Biochemist: The target is the zinc finger of an IS204/IS1001/IS1096/IS1165 transposase from Cohaesibacter.

Target sequence: MEKSEKWETVILGPRWQVRVRDFLPGIWLRLKCPCGHEAVVSTERMHAHHPPYMRLKEIEYKFRCRACGDNKEIMWSAVKLIS

Starting nanobody, numbered sequentially: QVQLQESGGGSVQAGGSLRLSCVASGSDFSNYTMDWYRQAPGKQRELVAGIKSNGTPIYGDFVKGRFTISRDNAKNTVYLQMDSLKPEDTAVYYCAASDDDDEIVLFYYWGHGTQVTVSS

Predicted starting complex, target first:
């Protein structure tokens, strides 16, 4: 199960400047809802639905937590697998 | 491209029932999460009900057992049975689909919406 994997936060640049293309292979998108639910999404999934030039700031409003149904407070970070 | 078409909306008196349908085209949705959202004027979209690819349903707190979601993967269709409708349920209801089968969804395909109006 993916929950046993360890993740390290990666800084890709100032948050307002980070783009979809900055998520290079091996970098994953971590999403956290204040309700406690989390997801780690592969770069392939990001790129399948969003152009590489798109800033995360422009698409973050589309993130939705199905547990509470609120997308306003979904926090994102970039992570990579340790080991 | 994925396209979603809602149907079944309309006007009904409080206490009445409606059944919404959403047909997906352009892809096989058997592995997709299918959700219903609603939006009343001046309010944000809120999750009404959802059903994962494995058939596991979720419901918004306000539903309180009044609505039932189901899916028919052979027809690429999701249904929302709405019973005991209240004026507060008046909204545009949107079908949403995602290839993300997790609790946090990165991207939805959205339908155009169907109006539900509940009179007191």

Structural biologist: All the structures and binding effects we discuss are computed predictions, not measurements.

Biochemist: What does Y108F do in the nanobody's CDR3?

Structural biologist: Tyr108 rests against target Arg64. With phenylalanine, predicted binding is much weaker, and no reliable pose emerges. Only the hydroxyl is removed, so it may matter, though the starting contacts don't show why.

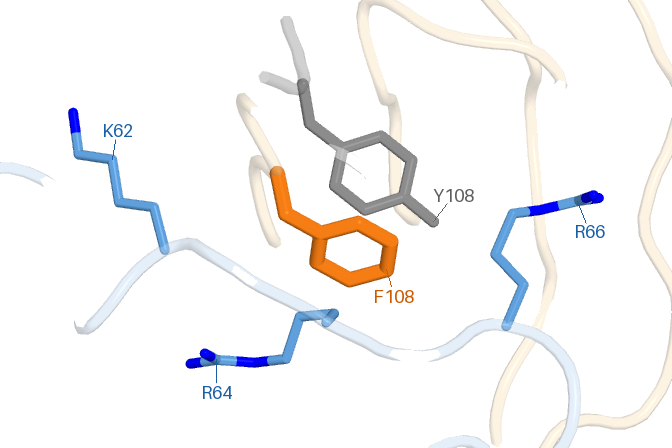
Y108F near target Lys62, Arg64 and Arg66, with the old side chain gray, the new one orange and target residues blue. The close-ups each come from a single predicted structure, whose polar contacts are dashed; the description keeps to bonds found in a majority of the models.

Biochemist: And Y108F together with I58N?

Structural biologist: Ile58, in CDR2, lies against target Arg66, and Tyr108 against Arg64. The predicted effect is negative, again with an uncertain pose. The drop is smaller than with Y108F alone, tentatively suggesting that a polar residue suits position 58.

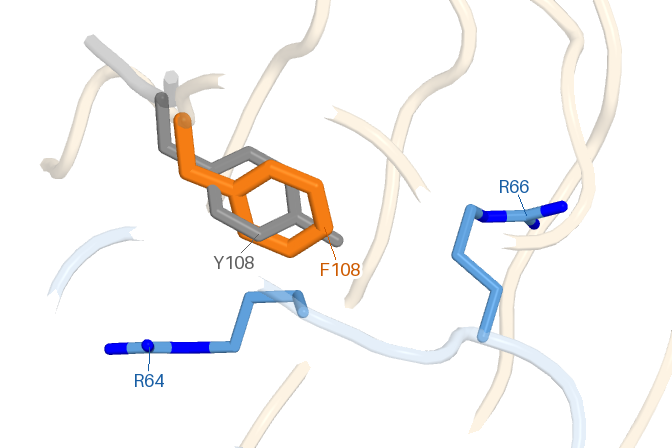
Y108F beside target Arg64 and Arg66.

Biochemist: What about D99E with V105M, both in CDR3?

Structural biologist: Asp99 hydrogen-bonds to target Arg45 and His49. Val105 pairs its backbone with target Arg64 and touches Arg66. Predicted binding is far weaker, with no dependable pose. Both side chains grow longer, and either could be responsible.

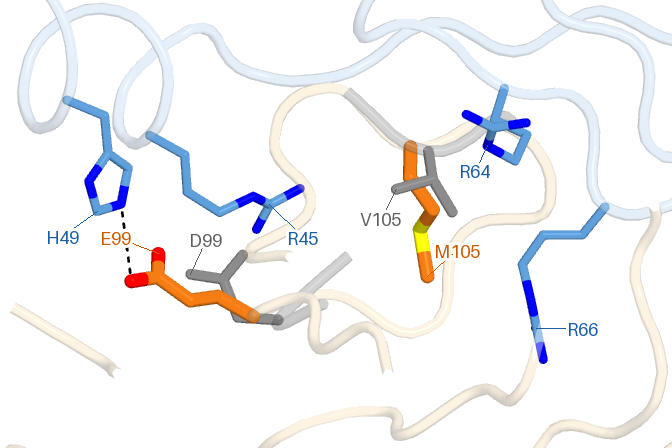
V105M and D99E with target Arg45, His49, Arg64 and Arg66.

Biochemist: How does F107V fare?

Structural biologist: Phe107, in CDR3, leans on target His49. This mutant has stronger predicted binding and becomes the running best. Val107 forms a backbone hydrogen bond with target Lys62 and contacts Arg64. The binder's Tyr108 now reaches target His49, and its Asp99 trades a hydrogen bond there for a salt bridge to Arg45. A smaller, beta-branched residue probably helps the loop pair with the target's strand.

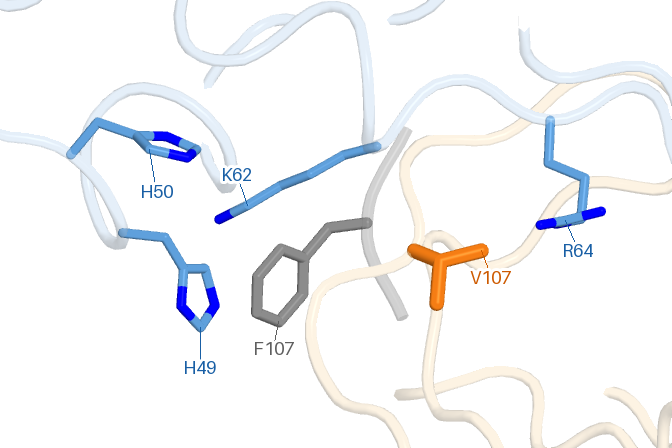
F107V among target His49, His50, Lys62 and Arg64.

Biochemist: Keeping Val107, what happens with V105I?

Structural biologist: Val105 lies along the target's strand, bonded to the Arg64 backbone and touching Arg66. Predicted binding is much weaker, and the complex can't be placed reliably. Even one extra carbon may be hard to accommodate here.

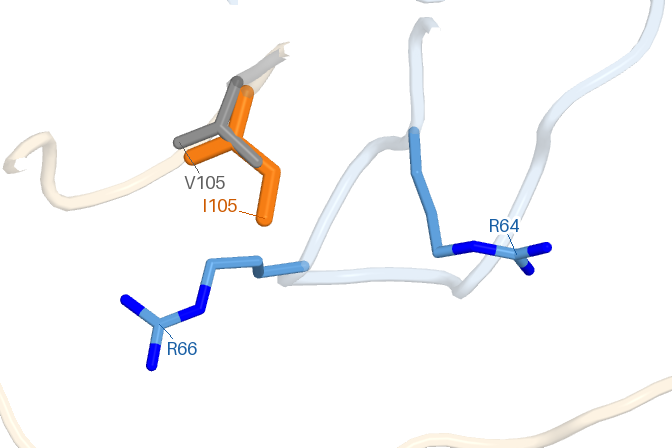
V105I next to target Arg64 and Arg66.

Biochemist: And V105S?

Structural biologist: This replaces the same valine with something smaller and polar, and the predicted effect is negative. Ser105 keeps the backbone bond to target Arg64, and both it and the binder's Ser98 hydrogen-bond to Arg66. Those bonds apparently don't make up for valine's nonpolar fit and preference for strands.

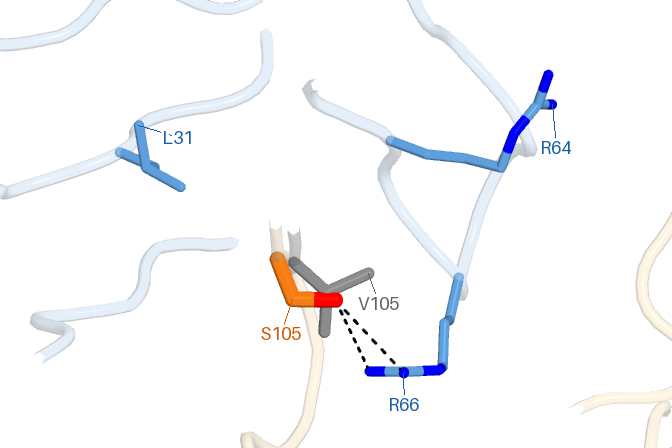
V105S with target Leu31, Arg64 and Arg66.

Biochemist: What comes of Y32H plus D102M?

Structural biologist: In the running best, CDR1's Tyr32 touches target Arg45 and hydrogen-bonds to His49, while CDR3's Asp102 has a backbone hydrogen bond with target Arg66. Predicted binding is far weaker. Met102 keeps that bond and reaches target Val41, but His32 only grazes Arg45. Losing tyrosine's hold on the helix could be the cost, as could removing a negative charge near a basic surface.

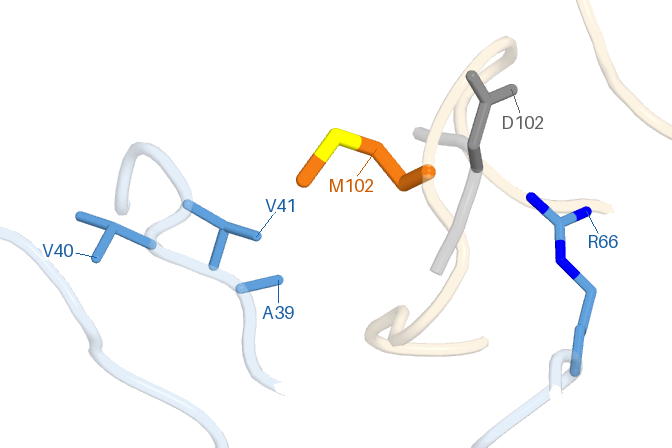
D102M near target Ala39, Val40, Val41 and Arg66.

Biochemist: What does I58D do?

Structural biologist: Ile58 in CDR2 now makes only glancing contact with target Arg66. The predicted effect is positive, so Asp58 joins Val107 in the running best. It forms a salt bridge with Arg66, which the binder's Asp35 also engages. An underused hydrophobic side chain becomes a charge partner, which likely explains the gain.

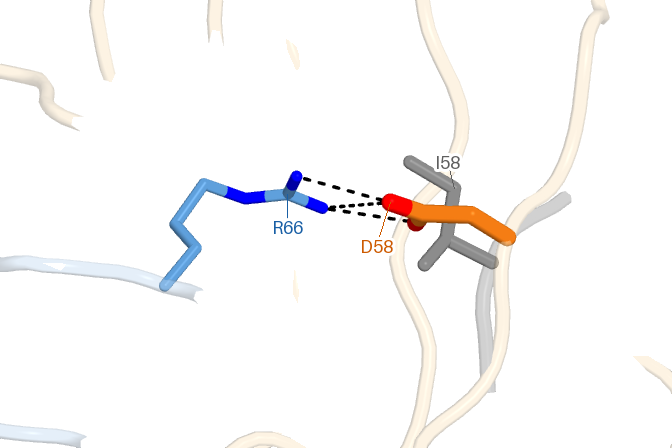
I58D beside target Arg66.

Biochemist: How about D99F and E103W in CDR3?

Structural biologist: Asp99 has its salt bridge to target Arg45. Glu103 hydrogen-bonds to target His37 and pairs its backbone with Arg66. Predicted binding is stronger, and both substitutions enter the running best.

Phe99 lies against target Arg45 and His49. Trp103 covers His37 and Ala67, keeping the backbone bond. The binder's Asp28 takes over the bridge to Arg45, although its Tyr32 loses some helix contacts. The rings plausibly bury more surface while the charge pairing survives, but neither substitution can be credited alone.

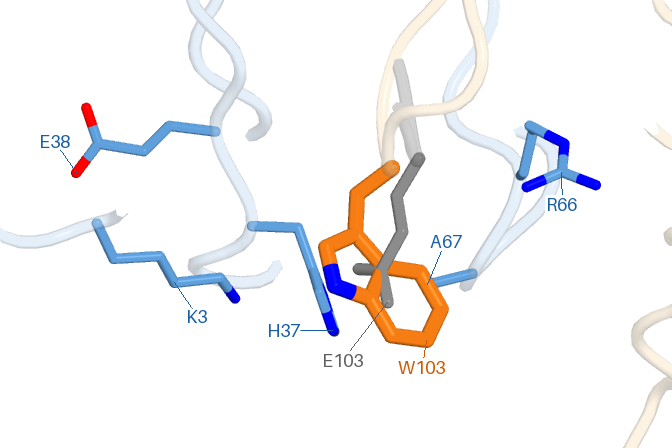
E103W with target His37, Glu38, Arg66 and Ala67.

Biochemist: From there, what about W103E with I104P?

Structural biologist: Trp103 covers target His37 and Ala67. Its neighbor Ile104 nestles among target Leu31, Lys32, Cys33, His37, Glu38, Cys65 and Ile74. The predicted effect is strongly negative, with no trustworthy pose. Glutamate was tolerated at 103 earlier, so I suspect the proline, which lacks a backbone NH and disrupts strands.

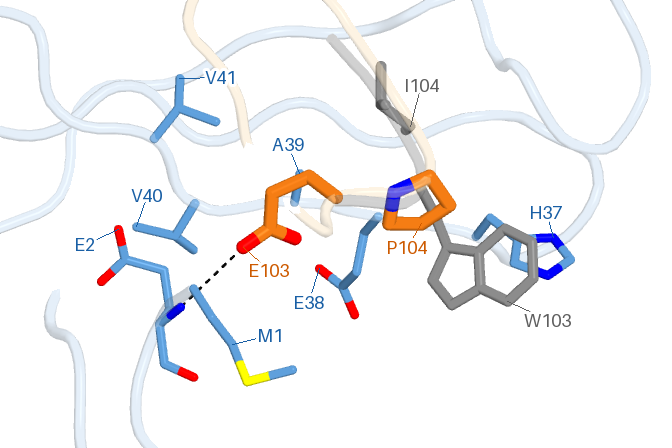
I104P and W103E near target His37, Glu38, Ala39 and Val41.

Biochemist: And W103A with I104D?

Structural biologist: These replace the same ring over target His37 and the same enclosed isoleucine. Predicted binding is much weaker, and the pose shifts. Ala103 moves to target Ala39, Asp104 inherits Trp103's contacts, and Val105 reaches target Leu31. The loop seems to slip by one residue, perhaps to keep a charge out of a largely nonpolar pocket.

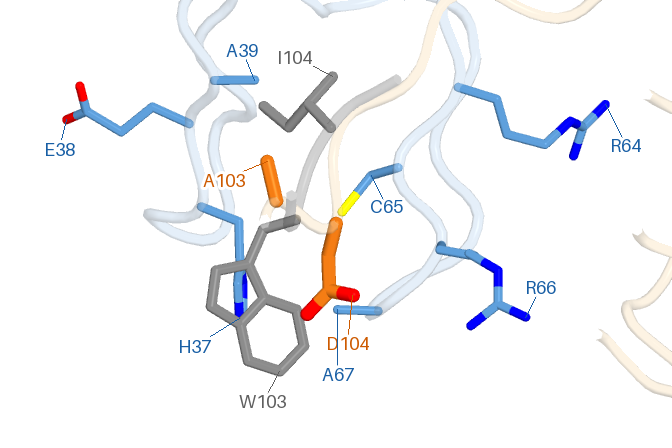
I104D and W103A with target His37, Ala39, Arg66 and Ala67.

Biochemist: What happens with W103L and Y109I?

Structural biologist: Trp103 sits on target His37 and Ala67, and Tyr109, at the end of CDR3, hydrogen-bonds to target His49. Predicted binding comes out far weaker, and the pose is unresolved. Leucine offers less surface and isoleucine cannot make that side-chain bond, so either loss could matter.

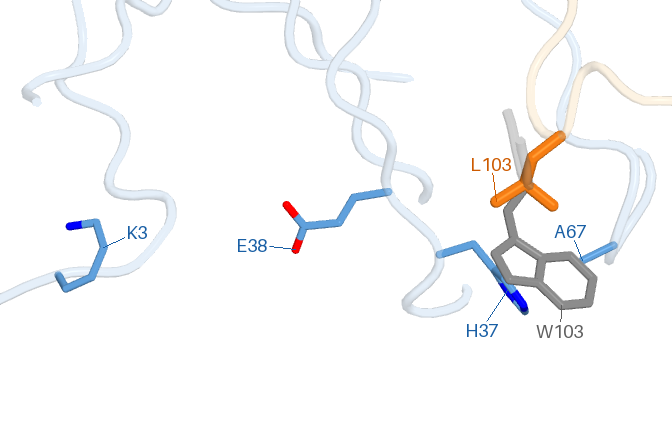
W103L near target His37, Glu38 and Ala67.

Biochemist: What about V107Q with Y109N?

Structural biologist: Val107 pairs with the backbone of target Lys62 and touches Arg64, while Tyr109 bonds to His49. The predicted effect is again strongly negative, with no convincing pose. Glutamine may hold the strand less well, or asparagine may fall short of His49.

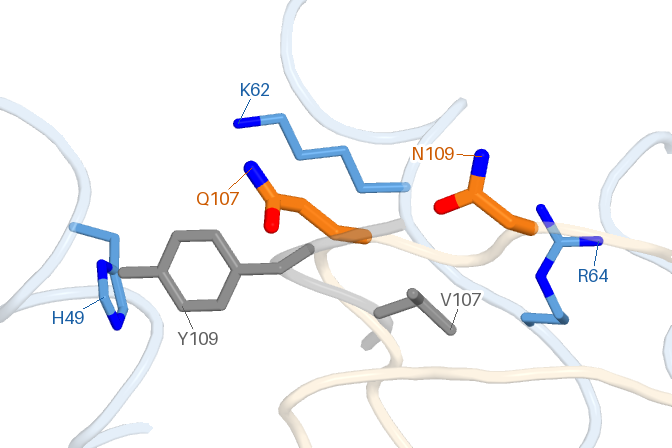
V107Q and Y109N with target His49, Lys62 and Arg64.

Biochemist: And V107I?

Structural biologist: Starting from those same contacts with target Lys62 and Arg64, predicted binding is essentially unchanged. Ile107 preserves both, consistent with this position suiting a beta-branched residue and having some room to spare. The running best keeps valine.

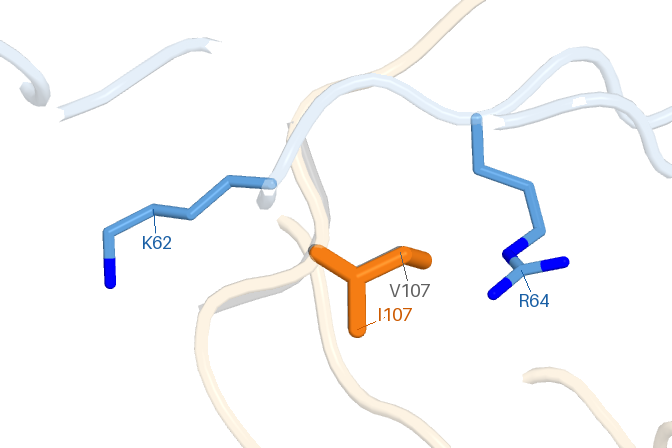
V107I beside target Lys62 and Arg64.

Biochemist: What does I104P do by itself?

Structural biologist: Ile104 fills the pocket around target Leu31, Cys65 and Ile74. With proline, predicted binding is far weaker and no pose is dependable, even though Trp103 remains. This substitution is therefore enough for a large loss, probably by underfilling the pocket and constraining the backbone.

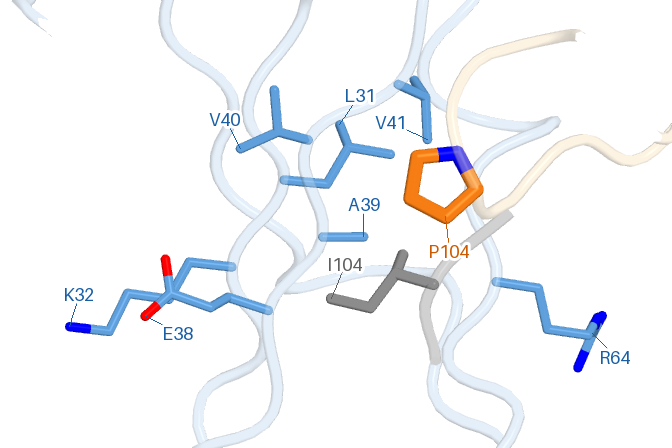
I104P, overlaid on the earlier design's pose, near target Leu31, Lys32, Glu38 and Arg64.

Biochemist: How does D102L with V105Q fare?

Structural biologist: Asp102 now touches target Ala39, and Val105 runs alongside Arg64 and Arg66. The predicted effect is negative. Gln105 keeps valine's contacts and Leu102 adds target Val41, but the binder's Asp100 loses Val41 and its Tyr108 loses Lys62. These changes don't clearly explain the result, though glutamine may suit the strand less well than valine.

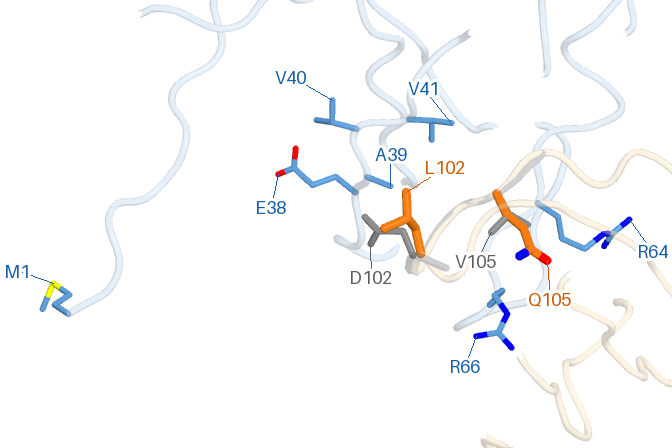
V105Q and D102L with target Ala39, Val41, Arg64 and Arg66.

Biochemist: What about I104L?

Structural biologist: Ile104 is enclosed by target residues including Leu31, His37, Cys65 and Ile74. Predicted binding is much weaker with leucine, and there is no reliable pose. The two are equal in size and similarly hydrophobic, so the site appears sensitive to where the side chain branches.

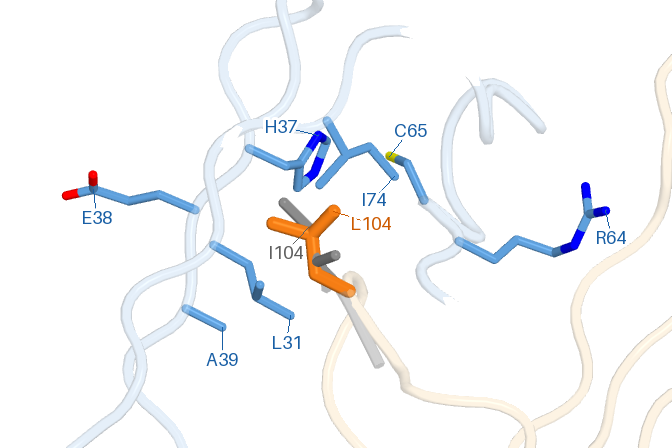
I104L among target Leu31, His37, Cys65 and Ile74.

Biochemist: And N31E with D100W?

Structural biologist: Asn31 in CDR1 just brushes target Arg45, and Asp100 in CDR3 rests on target Val41. The predicted effect is strongly negative, leaving the pose uncertain. Tryptophan might crowd the loop, but the contacts don't reveal which substitution is responsible.

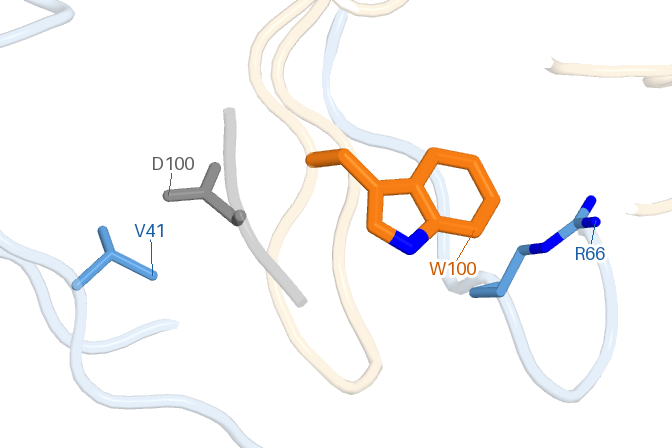
D100W near target Val41 and Arg66.

Biochemist: What does D35R do?

Structural biologist: Asp35, in CDR1, forms a salt bridge with target Arg66. Predicted binding is far weaker, without a credible pose. The substitution removes that partner and puts a bulky positive side chain near Arg66, so repulsion is a likely cause.

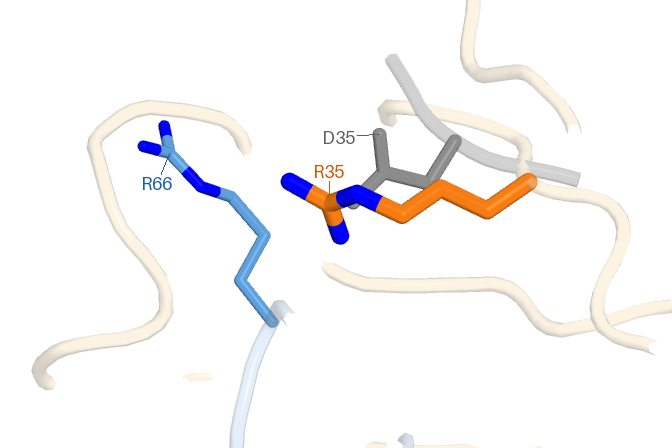
D35R beside target Arg66.

Biochemist: Which design is best overall?

Structural biologist: The one carrying I58D, D99F, E103W and F107V. Its predicted binding is much stronger than the starting nanobody's, and its interface is modelled with confidence.

Final sequence: QVQLQESGGGSVQAGGSLRLSCVASGSDFSNYTMDWYRQAPGKQRELVAGIKSNGTPDYGDFVKGRFTISRDNAKNTVYLQMDSLKPEDTAVYYCAASFDDDWIVLVYYWGHGTQVTVSS

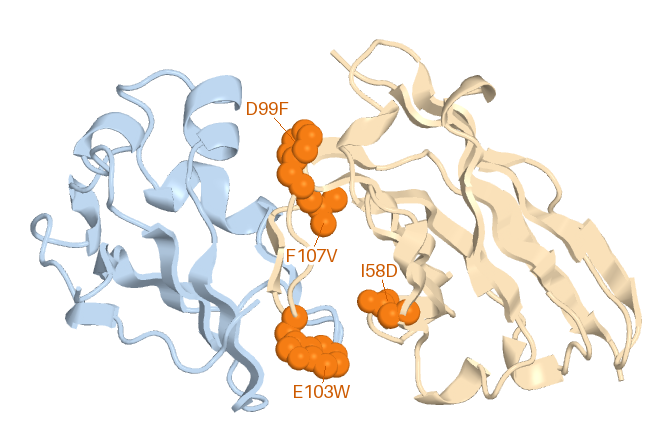
The whole final complex, with the target pale blue, the binder pale orange and side chains that differ from the start as orange spheres.

Biochemist: So what does this target want from a binder?

Structural biologist: The predictions favor an extended CDR3 whose positions 103, 105 and 107 pair with the backbone of target Arg66, Arg64 and Lys62. Along that stretch they favor isoleucine at 104, in the pocket by target Leu31 and Cys65, valine at 105, and valine or isoleucine at 107.

Around it, they favor acidic partners for the target's arginines: Asp35 and Asp58 for Arg66, and Asp28 for Arg45. Aromatic residues cover the flanks, with Trp103 on target His37 and Phe99, Tyr108 and Tyr109 around His49, though the evidence for 99, 103 and 109 comes only from paired substitutions.

They argue against a positive charge at 35, removing the hydroxyl at 108, and resizing 105. At 104, avoid proline, probably aspartate, and even leucine, since hydrophobicity seems insufficient there without the right shape.